Designing a helical minibinder against a gp53-like domain

The site on this gp53-like domain-containing protein from Enterobacterales poses a problem of fit: helices must lie against β-strands that display mostly aliphatic and aromatic side chains, while also accommodating a lysine, a loop serine and exposed backbone groups.

Target sequence: MMIPVNISGVEQKVIFQWGYASGGSTYKVNYPVVFPNNVKCFLAIPNTTLEAGVNYLSMANVTPINNSQATIIIGKVTNGNAELFTRAVHWFAIGY

Starting binder, 72 residues: SDEDDLRILKAGLKILRIQIYKNFKAKGNLKMYRFLMRQHRKLKRIILNPKISIKQKFRALKQFIAIYIQAQ

Modelled complex:
Amino acid sequence: MMIPVNISGVEQKVIFQWGYASGGSTYKVNYPVVFPNNVKCFLAIPNTTLEAGVNYLSMANVTPINNSQATIIIGKVTNGNAELFTRAVHWFAIGY
Amino acid sequence: SDEDDLRILKAGLKILRIQIYKNFKAKGNLKMYRFLMRQHRKLKRIILNPKISIKQKFRALKQFIAIYIQAQ
């Protein structure tokens, strides 16, 4: 979805795009639309629901982030130890 | 610049308002629509507050998107 915005005196389109990736713990996410200029905000959320009795927390790291793709790595922490975690991820990107 | 970033944040507000209507109100989920619109109004107040930094405004946007994902 795109909205025209004046950025530093130039009309640009602010692009909001999102996706879902599954089946791994590391994803190279290719955006449906390449950002011409910059990614201003990127969010990745593992598709994980904490249930009673679980002994871990999960997180997503996103790096590098460039104008065409982002790398998302899902991990879990159990008793202070971090390891890769196979989980689907929802992602959202805003930029222009 | 902070002015450019504010314009980008405001565009994000508009995009999210449209998506909330389309995915919830238009589909008859009025309870979740009202909840998400309350959260959207809180985000709007943060974005429009000149005493809140651009970094904090983007953090608030991310927090709202997390809530939005969970409602889907």

The binder meets the site with helices 1 and 3. All structures and outcomes here come from computation, with nothing measured by experiment. Each trial makes one or two swaps in the parent, meaning the best design so far. Swapped residues always belong to the binder, and the residues they touch to the target.

Trial 1. Ile65Leu changes a helix 3 residue that rests on the target's Leu43 and Phe92. The variant scores level with the parent, which is retained. Leucine keeps both partners and adds Phe16, so the extra contact brings no evident benefit.

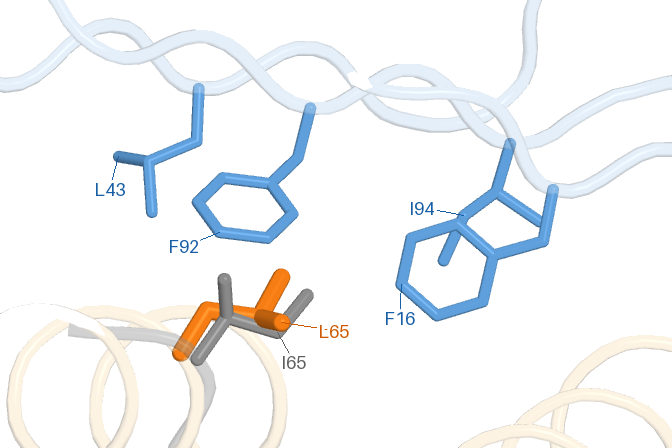
Ile65Leu beside target Phe16, Leu43, Phe92 and Ile94, with the old side chain gray, the new one orange and target residues blue. Only one of the repeated predictions is pictured each time, with dashes for its possible hydrogen bonds; a bond that most other predictions lack is treated as absent in the text.

Trial 2. Phe58Thr and Lys62Thr replace two helix 3 residues that lie against Cys41, with the phenylalanine also covering Lys40. The pair is computed to be unfavorable and is dropped. Both threonines only graze the target, probably because they are too short to span the gap.

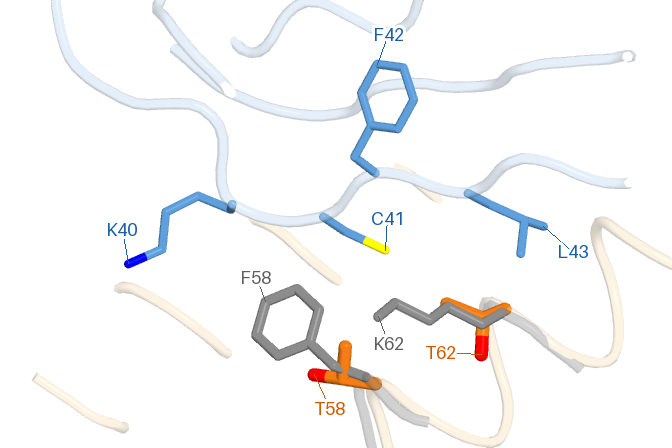
Phe58Thr and Lys62Thr with target Lys40, Cys41, Phe42 and Leu43.

Trial 3. Asp4Asn and Ile8Tyr alter helix 1, where the aspartate touches Ile7 and hydrogen-bonds to Ser8, and the isoleucine sits among Ile7, Val14, Lys40 and Tyr96. The variant scores far below the parent. No reliable binding pose emerges. Tyrosine may be too bulky here, or asparagine a poorer hydrogen-bond acceptor.

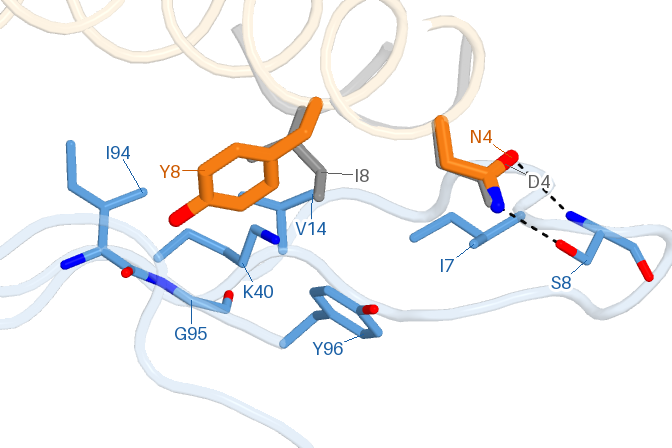
Asp4Asn and Ile8Tyr near target Ile7, Ser8, Val14, Lys40 and Tyr96.

Trial 4. Asp4Arg replaces the same partner of Ser8, while Lys62Arg changes the residue on Cys41. Together they are predicted to weaken binding greatly, and the binder again cannot be placed with confidence. Arginine's side chain cannot accept hydrogen bonds as aspartate's does, a plausible cause, though neither swap is tested alone.

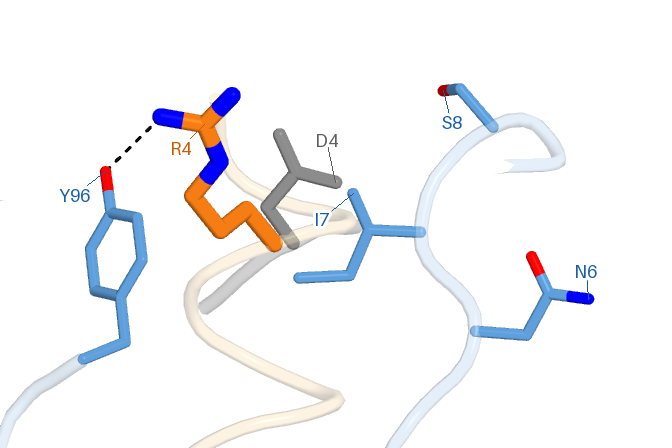
Asp4Arg with target Asn6, Ile7, Ser8 and Tyr96.

Trial 5. Phe58Tyr adds a hydroxyl to the ring lying over Lys40 and Cys41. The computed effect is neutral, and the parent stays. Tyrosine holds both contacts, suggesting that the ring does the work.

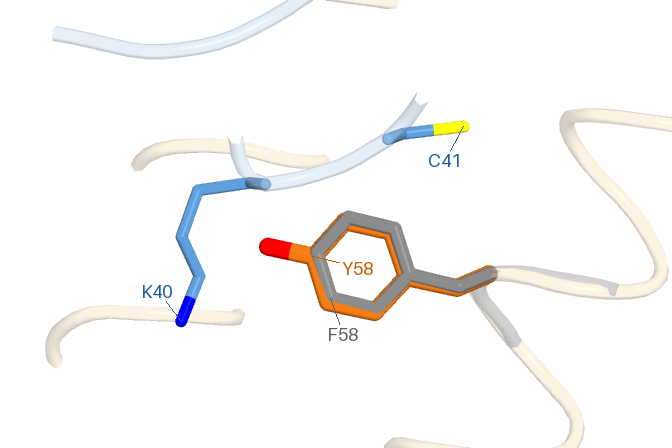
Phe58Tyr against target Lys40 and Cys41.

Trial 6. Ile69Ala and Gln70Asn shorten two residues late in helix 3: the isoleucine contacts Ile45, His90 and Phe92, and the glutamine just brushes Ile45. This design outperforms the parent in silico, and both swaps are carried forward. Ala69 keeps only Phe92, and Asn70 remains marginal. Elsewhere, binder Ile15 gains Val14 and binder Gln19 gains Met1 and Phe16, while binder Phe58 loses Cys41. Less bulk may let helix 1 settle closer, but neither swap can be credited alone.

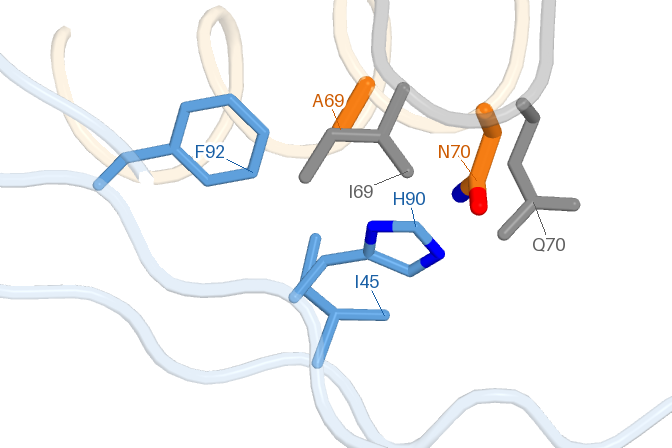
Ile69Ala and Gln70Asn with target Ile45, His90 and Phe92.

Trial 7. Ile65Met puts a longer, unbranched chain at the position touching Leu43 and Phe92. It scores below the new parent. Methionine keeps both partners and also reaches Cys41 and Ile94, so the contacts alone do not explain the result; ordering a flexible chain may carry a cost.

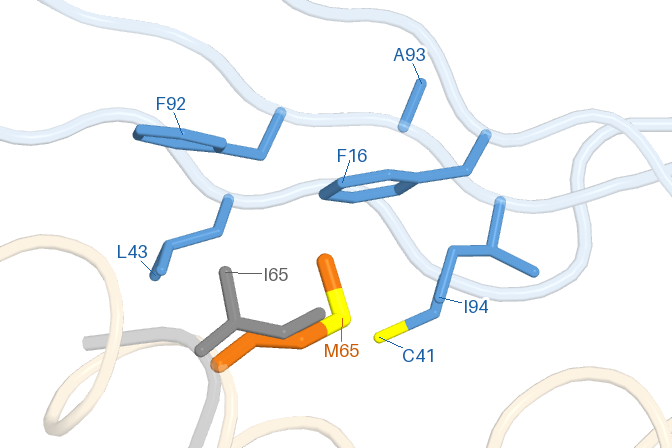
Ile65Met among target Phe16, Cys41, Leu43, Phe92 and Ile94.

Trial 8. Gln19Arg changes the residue over Met1, Phe16 and Trp18, and Leu61Asn the one against Cys41 and Ile94. The combination is predicted to weaken binding. Arg19 loses Met1, and Asn61 hardly reaches its neighbors. Placing a charge and a short amide against nonpolar surface could account for this.

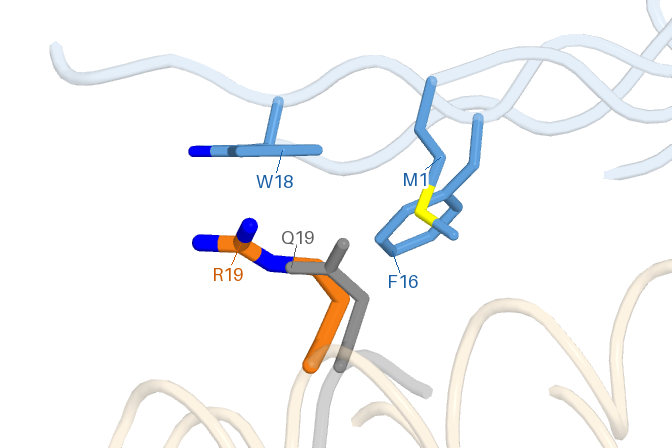
Gln19Arg with target Met1, Phe16 and Trp18.

Trial 9. Ile15Ala trims a side chain that spans Met1, Ile3, Val14 and Phe16. The design scores about the same, so isoleucine is retained. Alanine still touches Met1 and Phe16, and binder Tyr68 picks up Phe92. Bulk at position 15 appears dispensable.

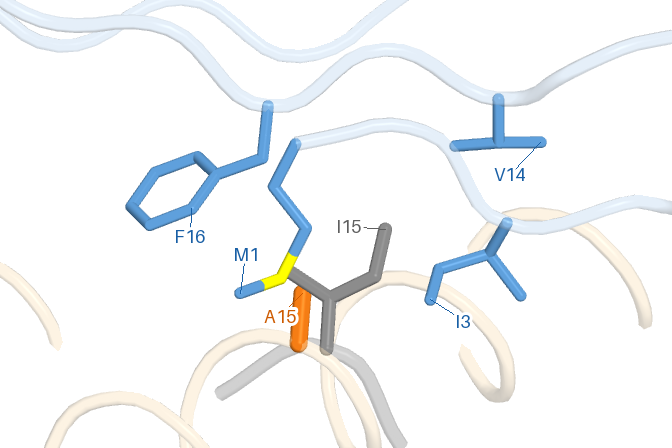
Ile15Ala facing target Met1, Ile3, Val14 and Phe16.

Trial 10. Lys14Arg and Phe58Gln replace residues that lean on Ile3 and Lys40, respectively. The pair is computed to be strongly unfavorable. Arg14 keeps Ile3, but Gln58 finds no stable partner, and binder positions 15, 19 and 61 each lose a contact. The missing ring seems the likelier cause, although the arginine may contribute.

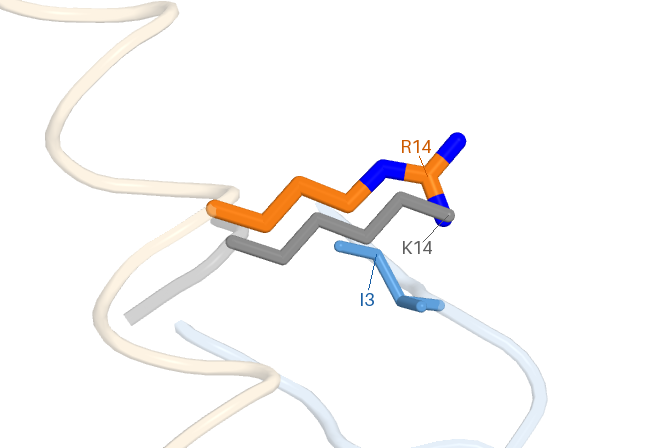
Lys14Arg beside target Ile3.

Trial 11. Ile65Val takes one carbon from the side chain on Leu43 and Phe92. It underperforms in silico. Valine has the same two partners, so presumably it fills the space between them less completely than isoleucine or leucine.

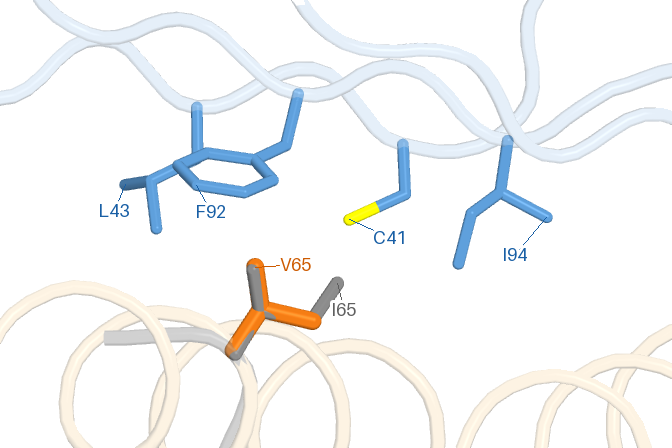
Ile65Val with target Cys41, Leu43, Phe92 and Ile94.

Trial 12. Gln19Leu exchanges the amide over Met1, Phe16 and Trp18 for a branched hydrocarbon. The swap is predicted to strengthen binding, and this design becomes the parent. Leucine touches the same three residues. The gain probably comes from covering a thioether and two aromatic side chains without having to strip water from an amide.

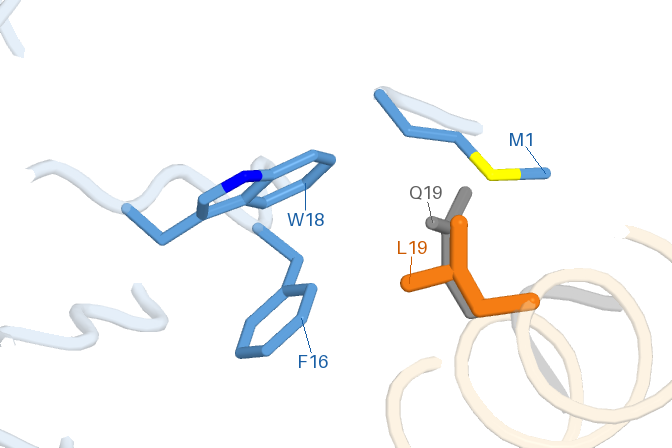
Gln19Leu against target Met1, Phe16 and Trp18.

Trial 13. Phe58Arg replaces the ring resting on Lys40. The variant scores below the parent. Arginine touches Cys41 instead, and binder Lys62 loses its own contact with that cysteine. Repulsion from the target's lysine may compound the loss of aromatic packing.

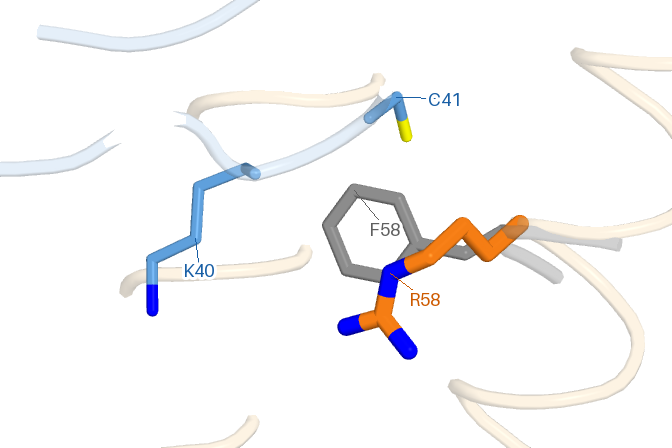
Phe58Arg with target Lys40 and Cys41.

Trial 14. Arg7Leu changes a residue hydrogen-bonded to the backbone of Asn6, and Ile15Pro one that now touches Met1, Ile3 and Phe16. The result is computed to be unfavorable. Leu7 trades the hydrogen bond for contact with Val5, Pro15 keeps all three partners, and binder Asp4 and Lys14 lose some packing. Proline may distort helix 1, and the lost bond may also matter.

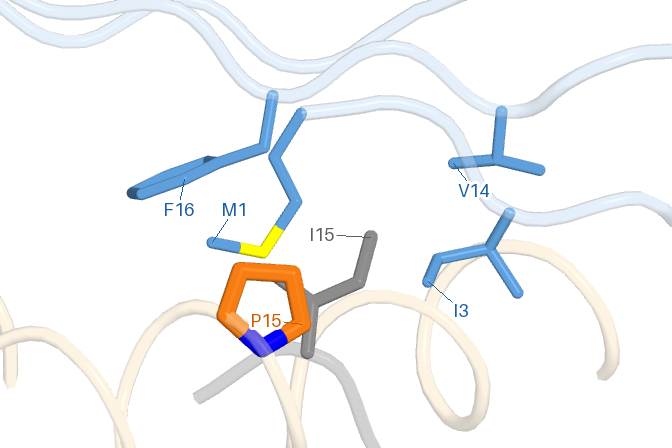
Ile15Pro near target Met1, Ile3, Val14 and Phe16.

Trial 15. Ala11Asn and Leu16Arg replace a methyl tucked against Ile3 and Val14 and a leucine lying on Phe16. The design underperforms severely in silico. Its pose is too uncertain to assign contacts. Both swaps bring larger, polar groups to a hydrophobic face, and either could disrupt it.

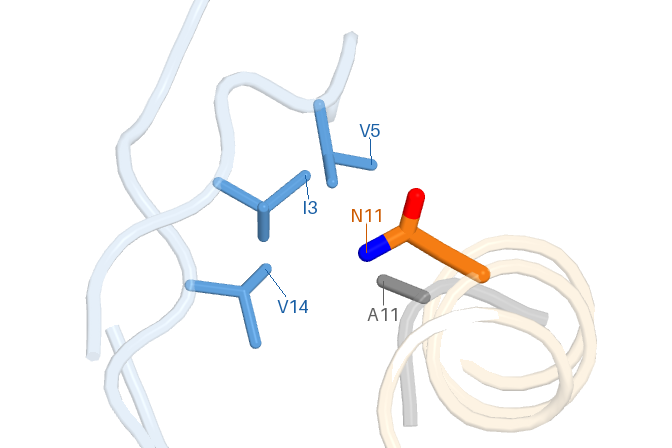
Ala11Asn with target Ile3, Val5 and Val14.

Trial 16. Leu19Asn alters the residue covering Met1, Phe16 and Trp18, while Ala66Arg lengthens one that skims Leu43 and Ile45. Binding is predicted to weaken. Arg66 now lies against both its neighbors, but Asn19 scarcely reaches its three, and binder Ala11 loses Ile3. Uncovering the aromatic patch probably outweighs any benefit from arginine.

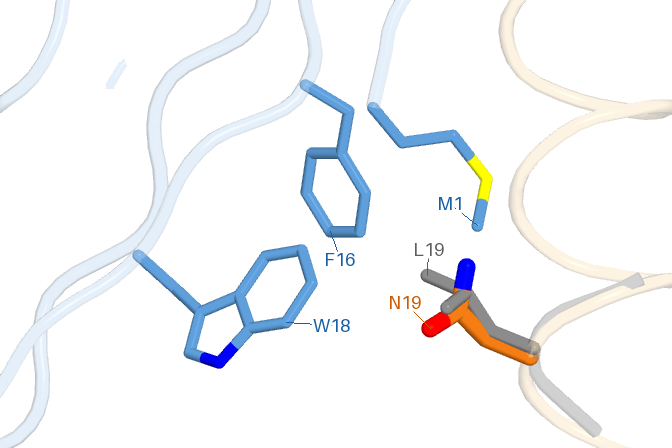
Leu19Asn beside target Met1, Phe16 and Trp18.

Trial 17. Ile8Leu moves the branch point of the side chain among Ile7, Val14, Lys40 and Tyr96, and Ile18Val shortens one on Met1. The pair scores below the parent. Leu8 leaves Ile7 and gains Ile94 and Gly95, while Val18 keeps Met1. This hints that shape matters at position 8, though the smaller valine could also be responsible.

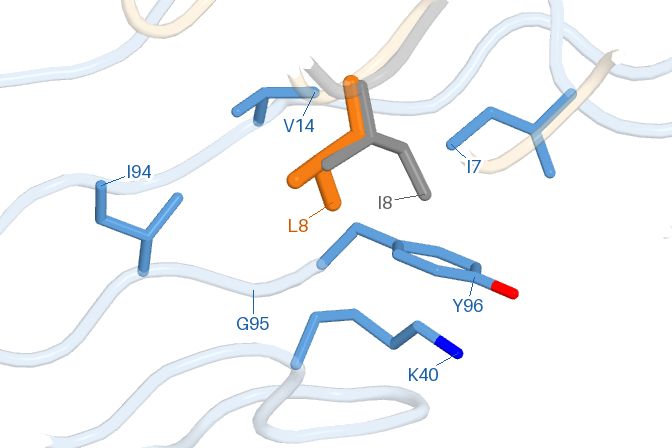
Ile8Leu among target Ile7, Val14, Lys40, Ile94, Gly95 and Tyr96.

Trial 18. Lys14Leu and Lys62His replace the lysines lying on Ile3 and Cys41, respectively. The variant underperforms in silico. Both contacts survive, and His62 adds Leu43 and a hydrogen bond to the backbone of Phe42. These contacts offer no explanation for the decline.

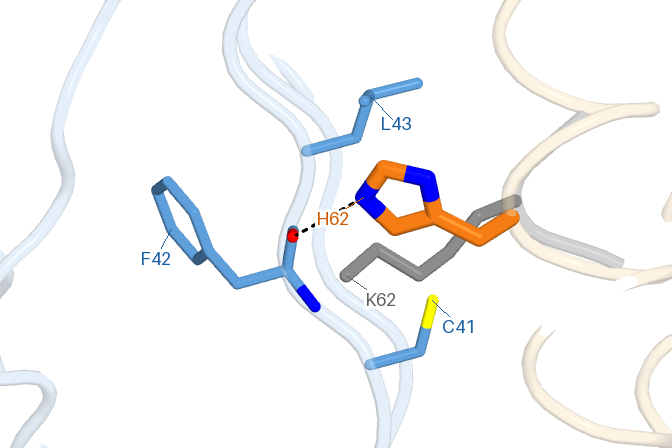
Lys62His with target Cys41, Phe42 and Leu43.

Trial 19. Ile8Thr changes the residue surrounded by Ile7, Val14, Lys40 and Tyr96, and Leu19Phe the one over Met1, Phe16 and Trp18. The design scores far below the parent. Phe19 keeps all three partners, whereas Thr8 holds only Lys40 and binder Ala11 loses Ile3. Lost packing at position 8 is the likelier cause, although it is not isolated.

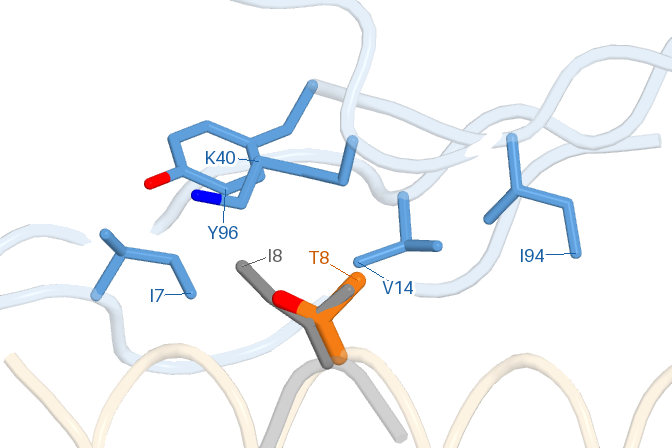
Ile8Thr near target Ile7, Val14, Lys40, Ile94 and Tyr96.

The best design is the one from trial 12, which carries Gln19Leu, Ile69Ala and Gln70Asn. It scores far above the start, and its interface is predicted with confidence.

Final binder: SDEDDLRILKAGLKILRILIYKNFKAKGNLKMYRFLMRQHRKLKRIILNPKISIKQKFRALKQFIAIYANAQ

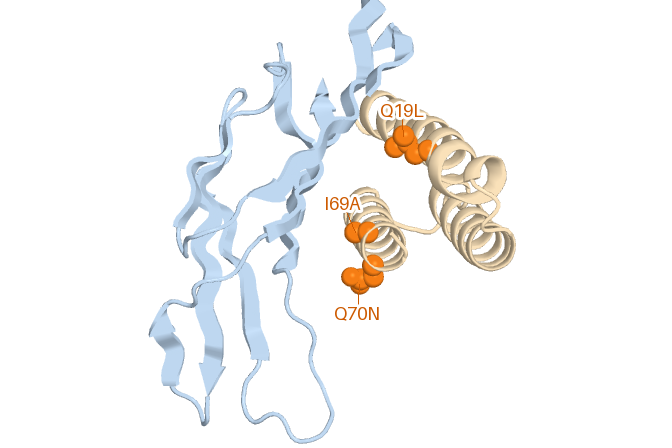
The final complex, with the target pale blue, the binder pale orange and side chains that differ from the start as orange spheres.

On helix 1, the predictions favor a nonpolar face: Ile8 in the cluster around the target's Val14 and Tyr96, a small Ala11, Leu16 on target Phe16, and Leu19 over target Met1, Phe16 and Trp18. Position 15 tolerates alanine. At the polar end, binder Asp4 and Arg7 hydrogen-bond to target Ser8 and Asn6, and binder Asp5, never varied, forms a salt bridge with target Lys40. The evidence for positions 4, 7, 8, 11 and 16 comes only from paired swaps.

On helix 3, the predictions favor an aromatic ring at 58 and isoleucine or leucine at 65. Paired swaps also support Leu61, Lys62, and Ala69 together with Asn70. The computed results argue against arginine at 58 and valine or methionine at 65 and, less directly, against proline within helix 1, replacing Asp4, or putting polar groups in place of the nonpolar side chains that cover the strands.